# Side-chain substitutions in a minibinder against a PRD domain-containing protein

The target, a PRD domain-containing protein, has the sequence: MALTLVNAELENGDGAARDLTMMMEEIMTIVKYSLEISLDEEDIYLERFMTHLKFFCERVLTDRGHRDLEDNEMFDLLKCKYPLAYETTRKIAEFLKQTRNYQISEDEQLYLTIHLSRMKRRMTCKANTKK

The starting design, a 94-residue minibinder, has the sequence: QKKLKLKILKILNKSFKALLNLVASGLDLVEDDDDDDDDDDDDFEDYALDMFEDFMDFLLDEFDDEEYVEEIIRVFRRRFDKLLRKFRRRRRRR

Co-folded model of the target and the binder:
């Protein structure tokens, strides 16, 4: 799994590598069930999402949160058009608030929601696995 | 309607500025003092490219194939490429 590779790359065995792997696994569990998709490790689109998630989680662990400069109506648009991706993002935000006291910015939630909506669209286009 | 186009343009510029800020903060995450790890730098470049392409594809899907959206995408690509060239120059100097 891609998470195992991330852990193997951190040779000093420090707690940050373990924390990163655990956070990514918990978020992927939220994504799998909330977005209603089947995760295939060989899917190139899933691999691209895992890379995105790695850098997202590293930002959380280093407390380098992005601050919003102004309200952005695009996120409201995504709430209406892609409610499942939006709700999945909200669950991730709640998870990180509860476990890390970390507030994901709306800008971070915007790009996470876009990525989730495109992953869902790809999985739906595979059709046979959707049922 | 001209008013709707101006609102859309404002929203797109805000969203792109947010993308640039997220990528810029990620560049600080991969910056090393002494030891280089080219795999992390390559992974970050892929991440930044994926974010940008996801946003561009989203714009093309969500806003009709209108000439002004295509022009905005060209502007965004030029600015994004400028950011990546700065990142690549910093990697070579290390």
């Amino acid at each position: 799994m891609a998470l195992t590779l991330v852990n193997a790359e951190l040779e000093n065995g420090d707690g940050a590598a373990r924390d990163l792997t655990m956070m990514m696994e918990e978020i992927m569990t939220i994504v799998k069930y909330s977005l209603e998709i089947s995760l295939d490790e060989e899917d190139i689109y899933l691999e691209r999402f895992m890379t995105h998630l790695k850098f997202f989680c590293e930002r959380v662990l280093t407390d380098r949160g992005h601050r919003d400069l102004e309200d952005n109506e695009m996120f409201d648009l995504l709430k209406c058009k892609y409610p499942l991706a939006y709700e999945t993002t909200r669950k991730i935000a709640e998870f990180l608030k509860q476990t890390r006291n970390y507030q994901i910015s709306e800008d971070e939630q915007l790009y996470l929601t876009i990525h989730l909506s495109r992953m869902k669209r790809r999985m739906t286009c595979k059709a046979n696995t959707k049922k | 309607q001209k008013k709707l186009k101006l609102k859309i343009l404002k929203i797109l510029n805000k969203s792109f500025k947010a993308l640039l800020n997220l990528v810029a903060s990620g560049l600080d995450l991969v910056e090393d003092d002494d030891d280089d790890d080219d795999d992390d730098d390559d992974d970050f470049e892929d991440y930044a490219l994926d974010m940008f392409e996801d946003f561009m594809d989203f714009l093309l899907d969500e806003f009709d194939d209108e000439e002004y959206v295509e022009e905005i995408i060209r502007v965004f690509r030029r600015r994004f490429d400028k950011l990546l060239r700065k990142f690549r120059r910093r990697r070579r100097r290390r």

The target site is largely helical. It combines nonpolar and aromatic residues (F55, M74, L78, Y82, Y111, I114) with many basic ones (R48, K54, R59, R64, K81, R118, R122). The binder's first helix runs past target M74, Y111 and R64, while its second presents aromatic and acidic side chains. All structures are predicted, and every effect on binding reflects a model's assessment of the interface rather than a measurement.

Each candidate is compared with the working design, the best one so far. Substitutions always refer to the binder.

## I11->F and D28->E

With I11->F and D28->E, the modelled interaction gets much weaker. In the first helix, I11 lies against target E73 and M74, whereas phenylalanine reaches M74, L77, L78 and L110. Despite this wider nonpolar contact, binder K14 and S15 lose their hydrogen bonds to the target's D71–N72 loop, and E28 fails to keep the aspartate's salt bridge to target R64. The ring may displace its neighbours, although either substitution could be responsible.

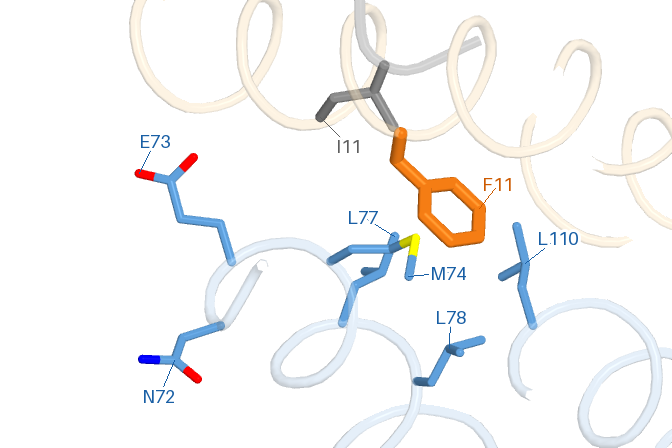
I11->F near target M74, L77, L78 and L110, with the old side chain gray, the new one orange and target residues blue. The close-ups each come from a single predicted structure, whose polar contacts are dashed; the description keeps to bonds found in a majority of the models.

## D43->L, M51->K and D57->E

The candidate carrying D43->L, M51->K and D57->E outperforms the starting design in silico. Along the second helix, L43 trades a salt bridge with target K54 for packing against T51 and K54. Binder K51 keeps methionine's contact with target H52 and adds a hydrogen bond to H115, while the longer E57 pairs with target R122 as well as R118. Any of these could contribute, and all three enter the working design.

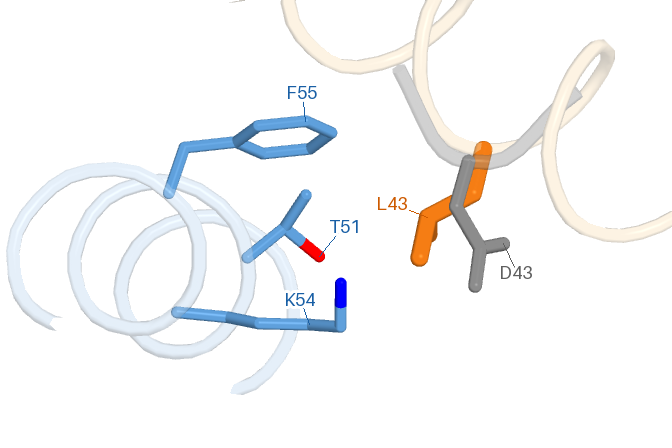
D43->L beside target T51, K54 and F55.

## L19->I, F44->M and E62->K

Combining L19->I, F44->M and E62->K weakens the modelled interaction. The binder adopts a different pose, in which L19's contact with target Y111, F44's with target F55, and E62's bonds to target K81 and Y82 all disappear. Turning K81's acidic partner into another lysine is a plausible cause, though it is not isolated here.

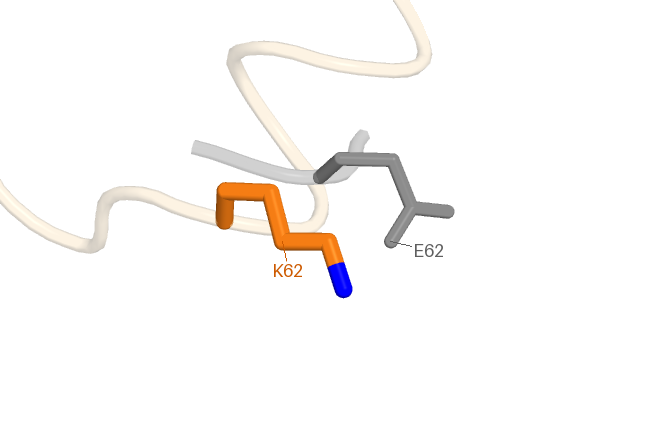
E62->K, with the old binder laid onto the new pose and no target residue close enough to draw.

## S25->I and G26->Q

S25->I with G26->Q makes the modelled interaction stronger. The original small residues, both in the first helix, only graze the target. Isoleucine now rests against target R59 and R64, whose long stems offer nonpolar surface, and glutamine meets target F55 while hydrogen bonding to E58 and R59. The pair appears to fill underused space, and both are carried forward.

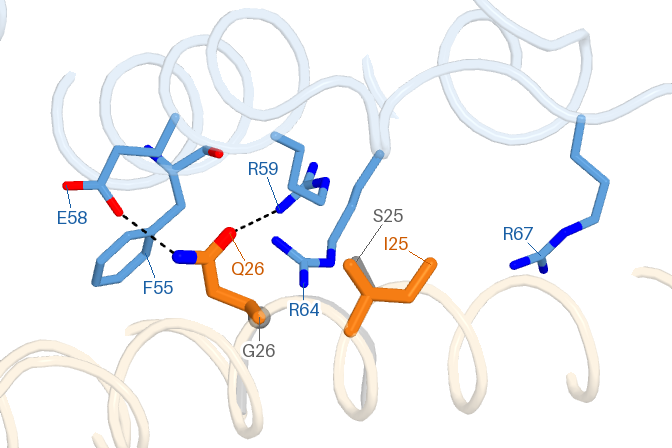
G26->Q and S25->I among target F55, E58, R59, R64 and R67.

## A18->G, L19->K and E62->R

A candidate with A18->G, L19->K and E62->R underperforms badly in silico. The pose changes, removing A18's contact with target D107, L19's with Y111 and E62's bonds to K81 and Y82. Each substitution is a potential liability: glycine destabilizes helices, lysine puts charge in a nonpolar contact, and arginine would repel K81.

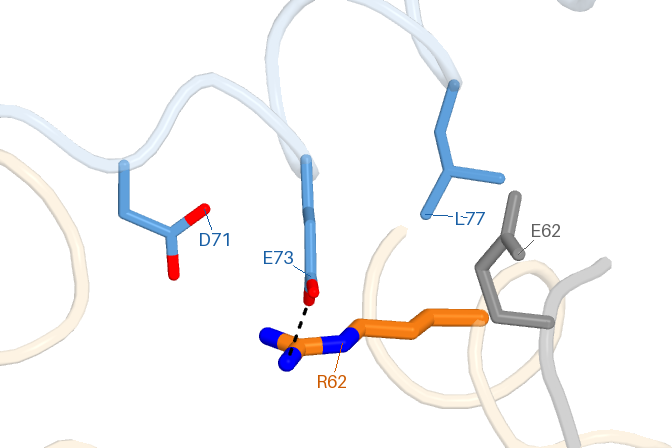
E62->R near target D71, E73 and L77, with the old binder laid onto the new pose.

## L22->P and K51->A

After L22->P and K51->A, the modelled interaction is far weaker. Proline still touches target E108 and Y111, as leucine does, but it cannot donate a helical backbone hydrogen bond, and nearby binder S15 loses its backbone bond to Y111. Alanine scarcely reaches target H52, Y111 and H115, forfeiting lysine's hydrogen bond to H115. Helix strain and lost contact may both matter.

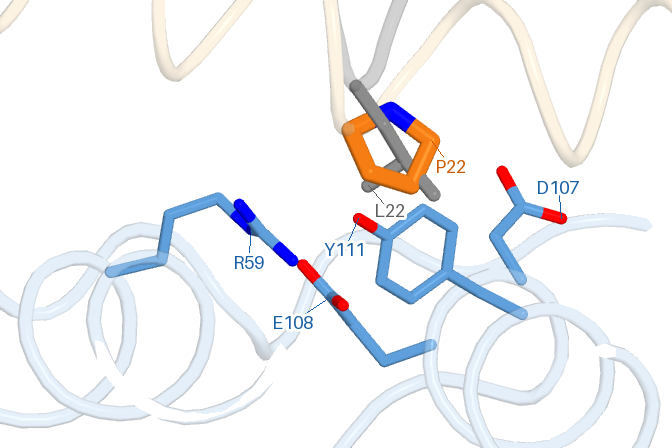
L22->P with target R59, D107, E108 and Y111.

## L12->T, I25->K and L43->K

Together, L12->T, I25->K and L43->K leave the modelled interaction essentially unchanged, and the working design stays. T12 sits against target M74, which leucine only brushes. K25 gives up isoleucine's packing against target R59 and R64, and K43 exchanges leucine's contacts for an approach to the like-charged target K54. The contacts do not readily explain this tolerance, although the gain at M74 may compensate.

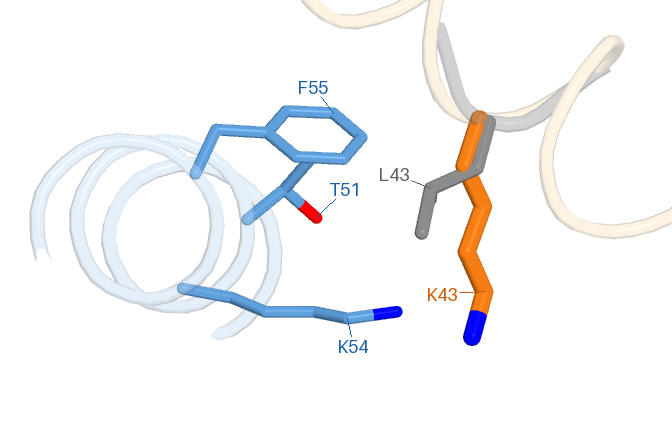
L43->K beside target T51, K54 and F55.

## N21->Q and L43->H

The N21->Q and L43->H candidate underperforms in silico. Glutamine hydrogen bonds to target H66, whereas asparagine only skims R67. Histidine, however, loses most of leucine's contact with target T51, K54 and F55, and binder D50 loses its salt bridge to target R48. Losses along the second helix seem to outweigh the new bond.

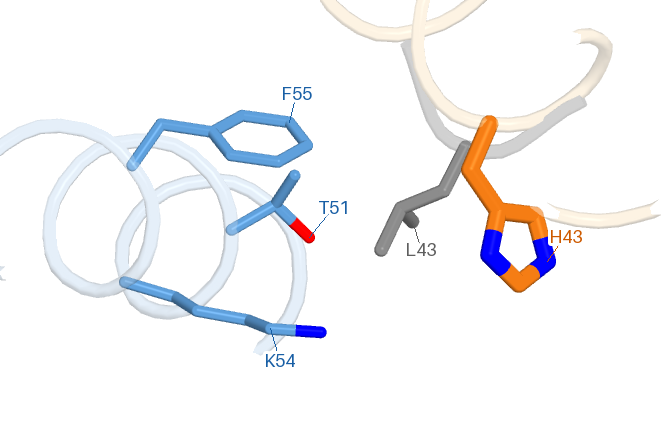
L43->H alongside target T51, K54 and F55.

## L19->I, N21->K and D50->N

The modelled interaction weakens sharply with L19->I, N21->K and D50->N. I19 preserves the contact with target Y111, and K21 gains one with H66. Neutral N50 still touches target R48, but lacks aspartate's salt bridge to it and hydrogen bond to H52. Removing an acid and adding a base probably suits this positively charged site poorly.

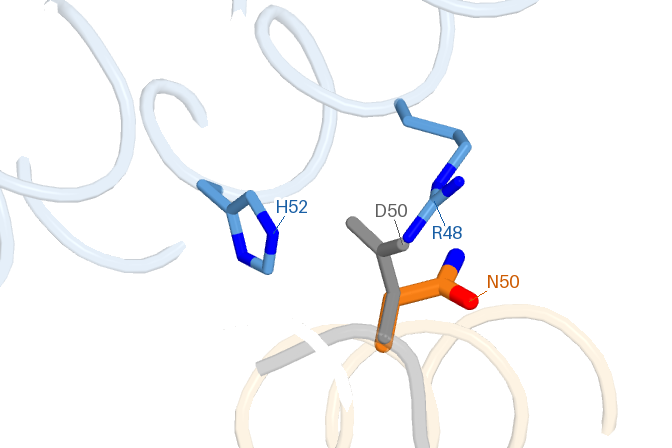
D50->N next to target R48 and H52.

## L43->F and F44->L

Swapping neighbours through L43->F and F44->L gives a much weaker modelled interaction. F43 keeps target T51 and F55 but loses K54, while L44 meets target F55 more fully than its predecessor. Elsewhere, binder D50 separates from target H52, and binder L29 from target R59. The relocated ring may disturb the helices' seating, but the local contacts hardly explain so large a decline.

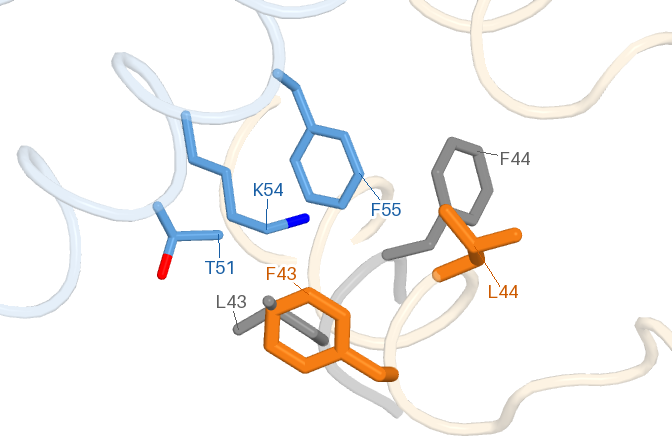
L43->F and F44->L with target T51, K54 and F55.

## F44->M and F58->Q

With F44->M and F58->Q, the candidate heavily underperforms in silico. The pose changes, and neither new residue holds a lasting contact. Binder F44 is only marginally engaged with target F55 in the working design, whereas binder F58 nestles among target M74, L78, Y82 and I114. Replacing that ring with a polar amide is therefore the likelier cause.

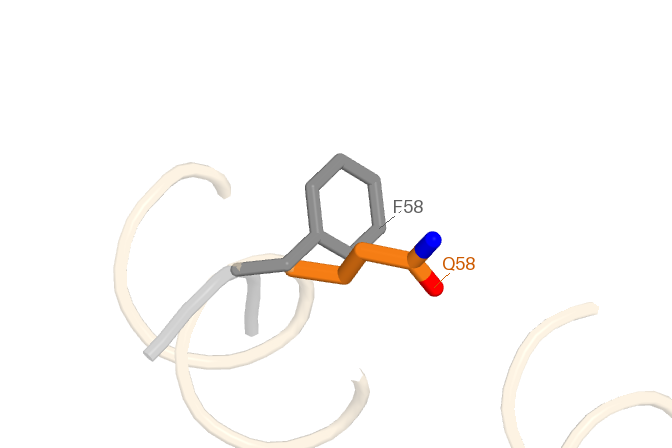
F58->Q, with the old binder laid onto the new pose and no target residue within drawing range.

## L19->M and N21->H

L19->M plus N21->H weakens the modelled interaction. Methionine retains leucine's contact with target Y111, and histidine adds packing and a hydrogen bond with target H66. These apparently favorable contacts leave the decline unexplained, and show that an extra hydrogen bond need not improve a prediction.

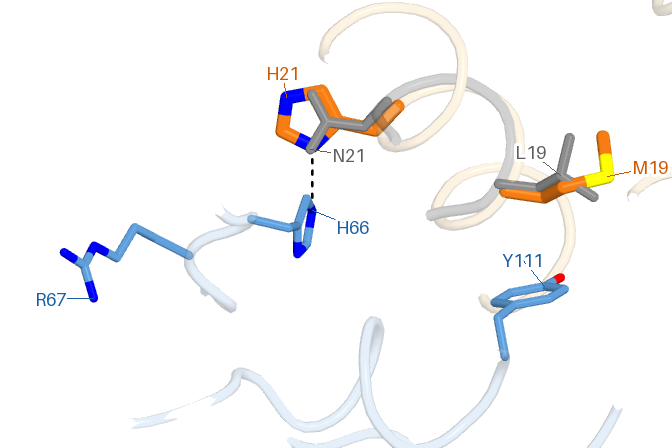
N21->H and L19->M near target H66, R67 and Y111.

## A18->L and E62->K

Introducing A18->L and E62->K makes the modelled interaction far weaker. The binder can no longer be placed reliably, so new contacts cannot be read. Leucine may be too large where A18 meets target D107, and lysine would oppose target K81, with which E62 pairs. Every candidate that makes position 62 basic fares worse, though always alongside other substitutions.

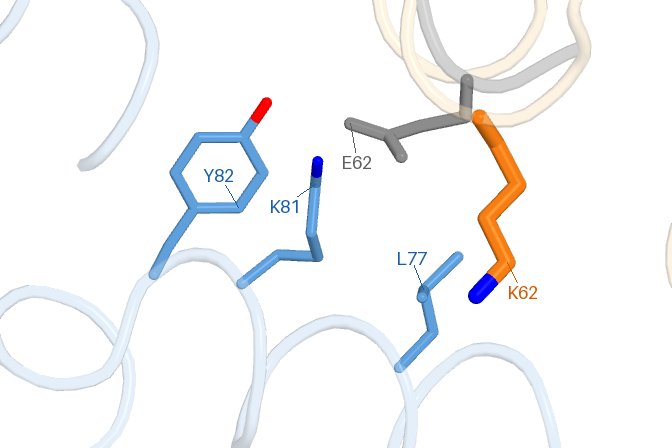
E62->K near target L77, K81 and Y82, with the candidate laid onto the earlier design's pose.

## L29->N and F63->V

The pairing of L29->N and F63->V underperforms in silico. L29 lies against target R59, T62 and R64, while F63, in a binder loop, lightly touches target M74 and L77. Neither replacement keeps a steady contact. The pose shifts, and binder Q26 loses its hydrogen bond to target E58, suggesting that leucine may help seat this end of the first helix.

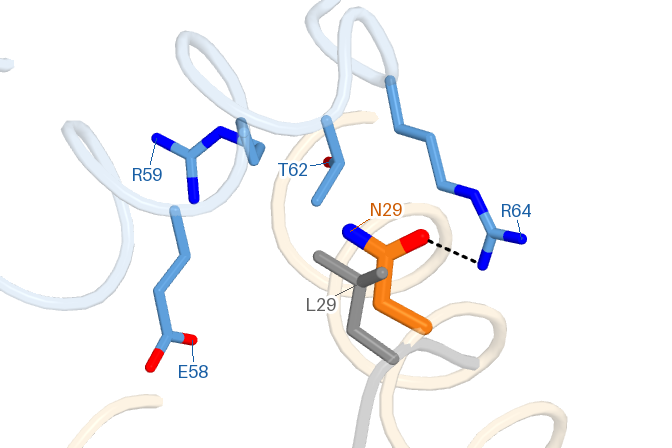
L29->N with target E58, R59, T62 and R64.

## Y47->R and D54->E

The modelled interaction gets weaker with Y47->R and D54->E. Y47 normally lies against target H52 and F55 and hydrogen bonds to R59, while D54 engages target H115, R118 and R122. The binder moves to another pose, where neither replacement makes a persistent contact. Arginine near target R59 may be repelled, although the longer acid could also fit poorly.

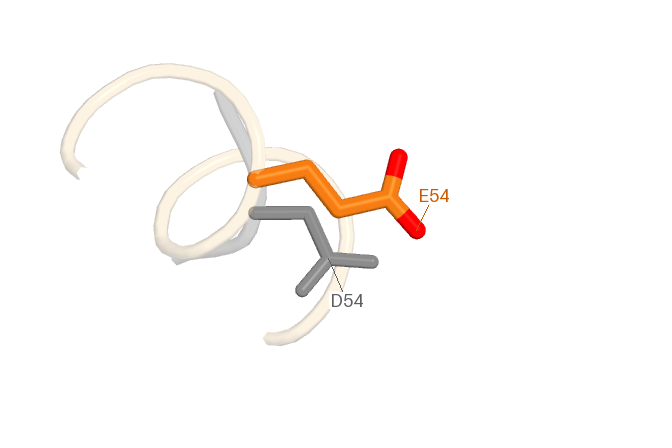
D54->E, with the old binder laid onto the new pose and no target residue near enough to show.

## Q26->I and F58->Q

Q26->I together with F58->Q greatly weakens the modelled interaction. No dependable pose emerges. Isoleucine cannot reproduce glutamine's hydrogen bonds to target E58 and R59, and the binder again lacks the ring that sits among target M74, L78, Y82 and I114. A second large decline involving F58->Q supports an anchoring role for that ring without proving it.

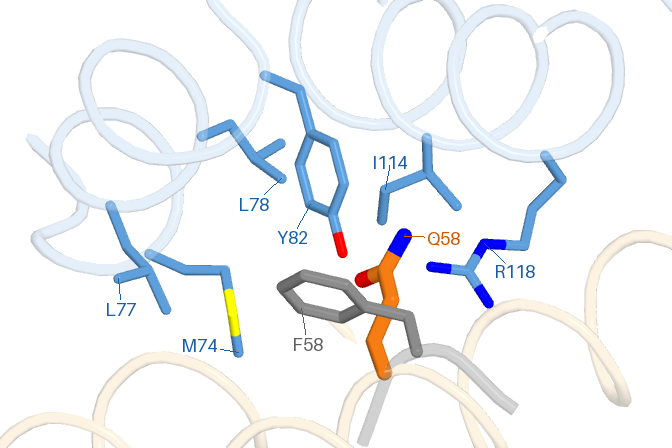
F58->Q among target M74, L77, L78, Y82, I114 and R118, with the candidate laid onto the earlier design's pose.

## K14->V, N21->H and E57->K

The candidate bearing K14->V, N21->H and E57->K underperforms by a wide margin in silico. Its placement is too uncertain to assign contacts. Valine cannot supply K14's side-chain hydrogen bond to the backbone of target D71, and K57 reverses the charge that pairs with target R122. Both are plausible causes, while the contribution of H21, at the interface edge, is unclear.

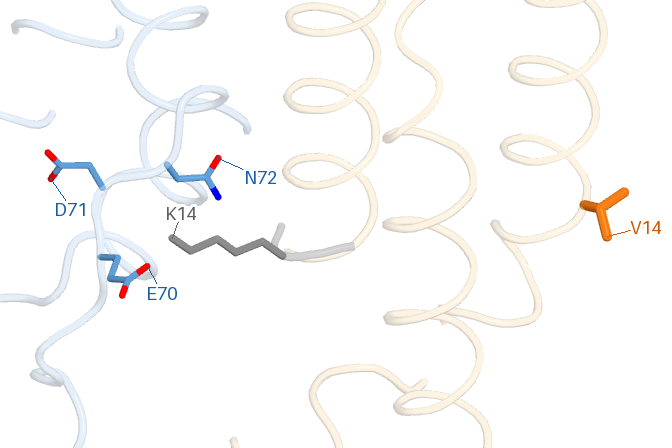
K14->V beside target E70, D71 and N72, with the candidate laid onto the earlier design's pose.

## L22->I and D54->A

With L22->I and D54->A, the modelled interaction gets stronger. Isoleucine keeps target E108 and Y111 and adds H66, which binder N21 and I25 now also engage. Alanine still touches target R118 but surrenders aspartate's hydrogen bond to H115 and salt bridge to R122. Better seating against H66, or alanine's preference for helices, may outweigh those losses. Both substitutions join the working design.

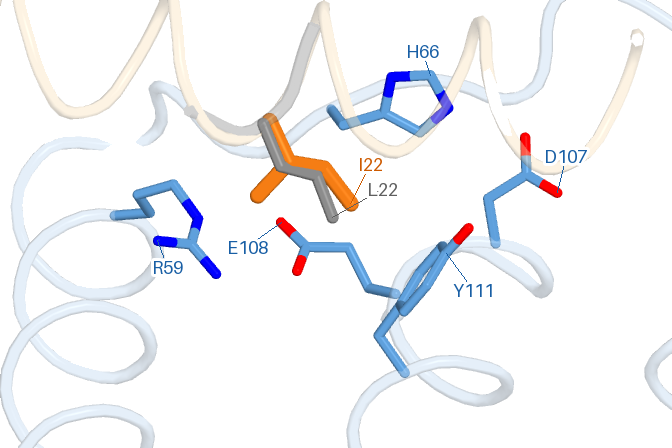
L22->I among target R59, H66, D107, E108 and Y111.

## I11->L and D37->S

I11->L and D37->S produce no appreciable change in the modelled interaction, and neither is retained. Leucine touches target E73 in place of isoleucine's M74, an apparently even exchange. Position 37, in a binder loop, has no stable target contact with either side chain.

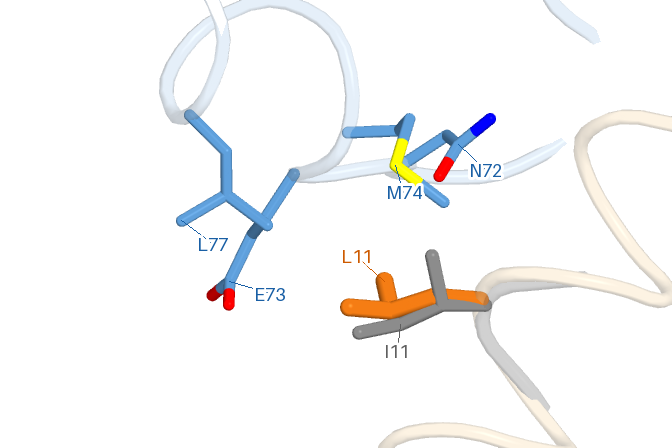
I11->L near target N72, E73, M74 and L77.

## The final design and the target's preferences

The best design carries L22->I, S25->I, G26->Q, D43->L, M51->K, D54->A and D57->E. It far outperforms the starting design in silico, and its interface is predicted with confidence.

Its sequence is: QKKLKLKILKILNKSFKALLNIVAIQLDLVEDDDDDDDDDDDLFEDYALDKFEAFMEFLLDEFDDEEYVEEIIRVFRRRFDKLLRKFRRRRRRR

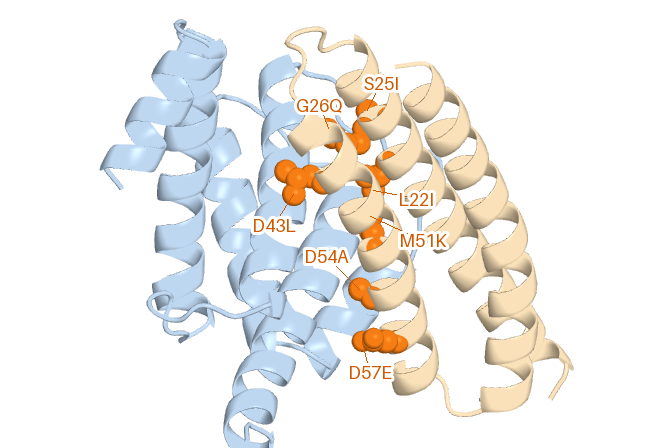
The final complex, with the target pale blue, the binder pale orange and side chains that differ from the start as orange spheres.

Because substitutions arrive in groups, preferences at individual positions remain inferences. On the first helix, the predictions favor an aliphatic residue at 11, lysine at 14 for the target's D71 backbone, alanine at 18, and leucine at 19 and isoleucine at 22 against target Y111. Further along, they favor I25 and L29 against the stems of target R59 and R64, with Q26 bonding to target E58 and R59.

On the second helix, they favor aromatic residues at 58, in the target's M74, L78, Y82 and I114 patch, and at 47, beside target H52 and F55. Lysine at 51 reaches target H115, and alanine suffices at 54. Leucine suits 43, although lysine is tolerated there in one combination. Acids at 50, 57 and 62 complement target R48, R122 and K81, respectively.

The predictions argue against neutralizing or reversing those acids, placing proline or glycine in the first helix's contact face, introducing rings at 11 or 43, and making 29 or 58 polar. Larger residues at 21 can reach target H66, but no candidate carrying one improves the modelled interaction.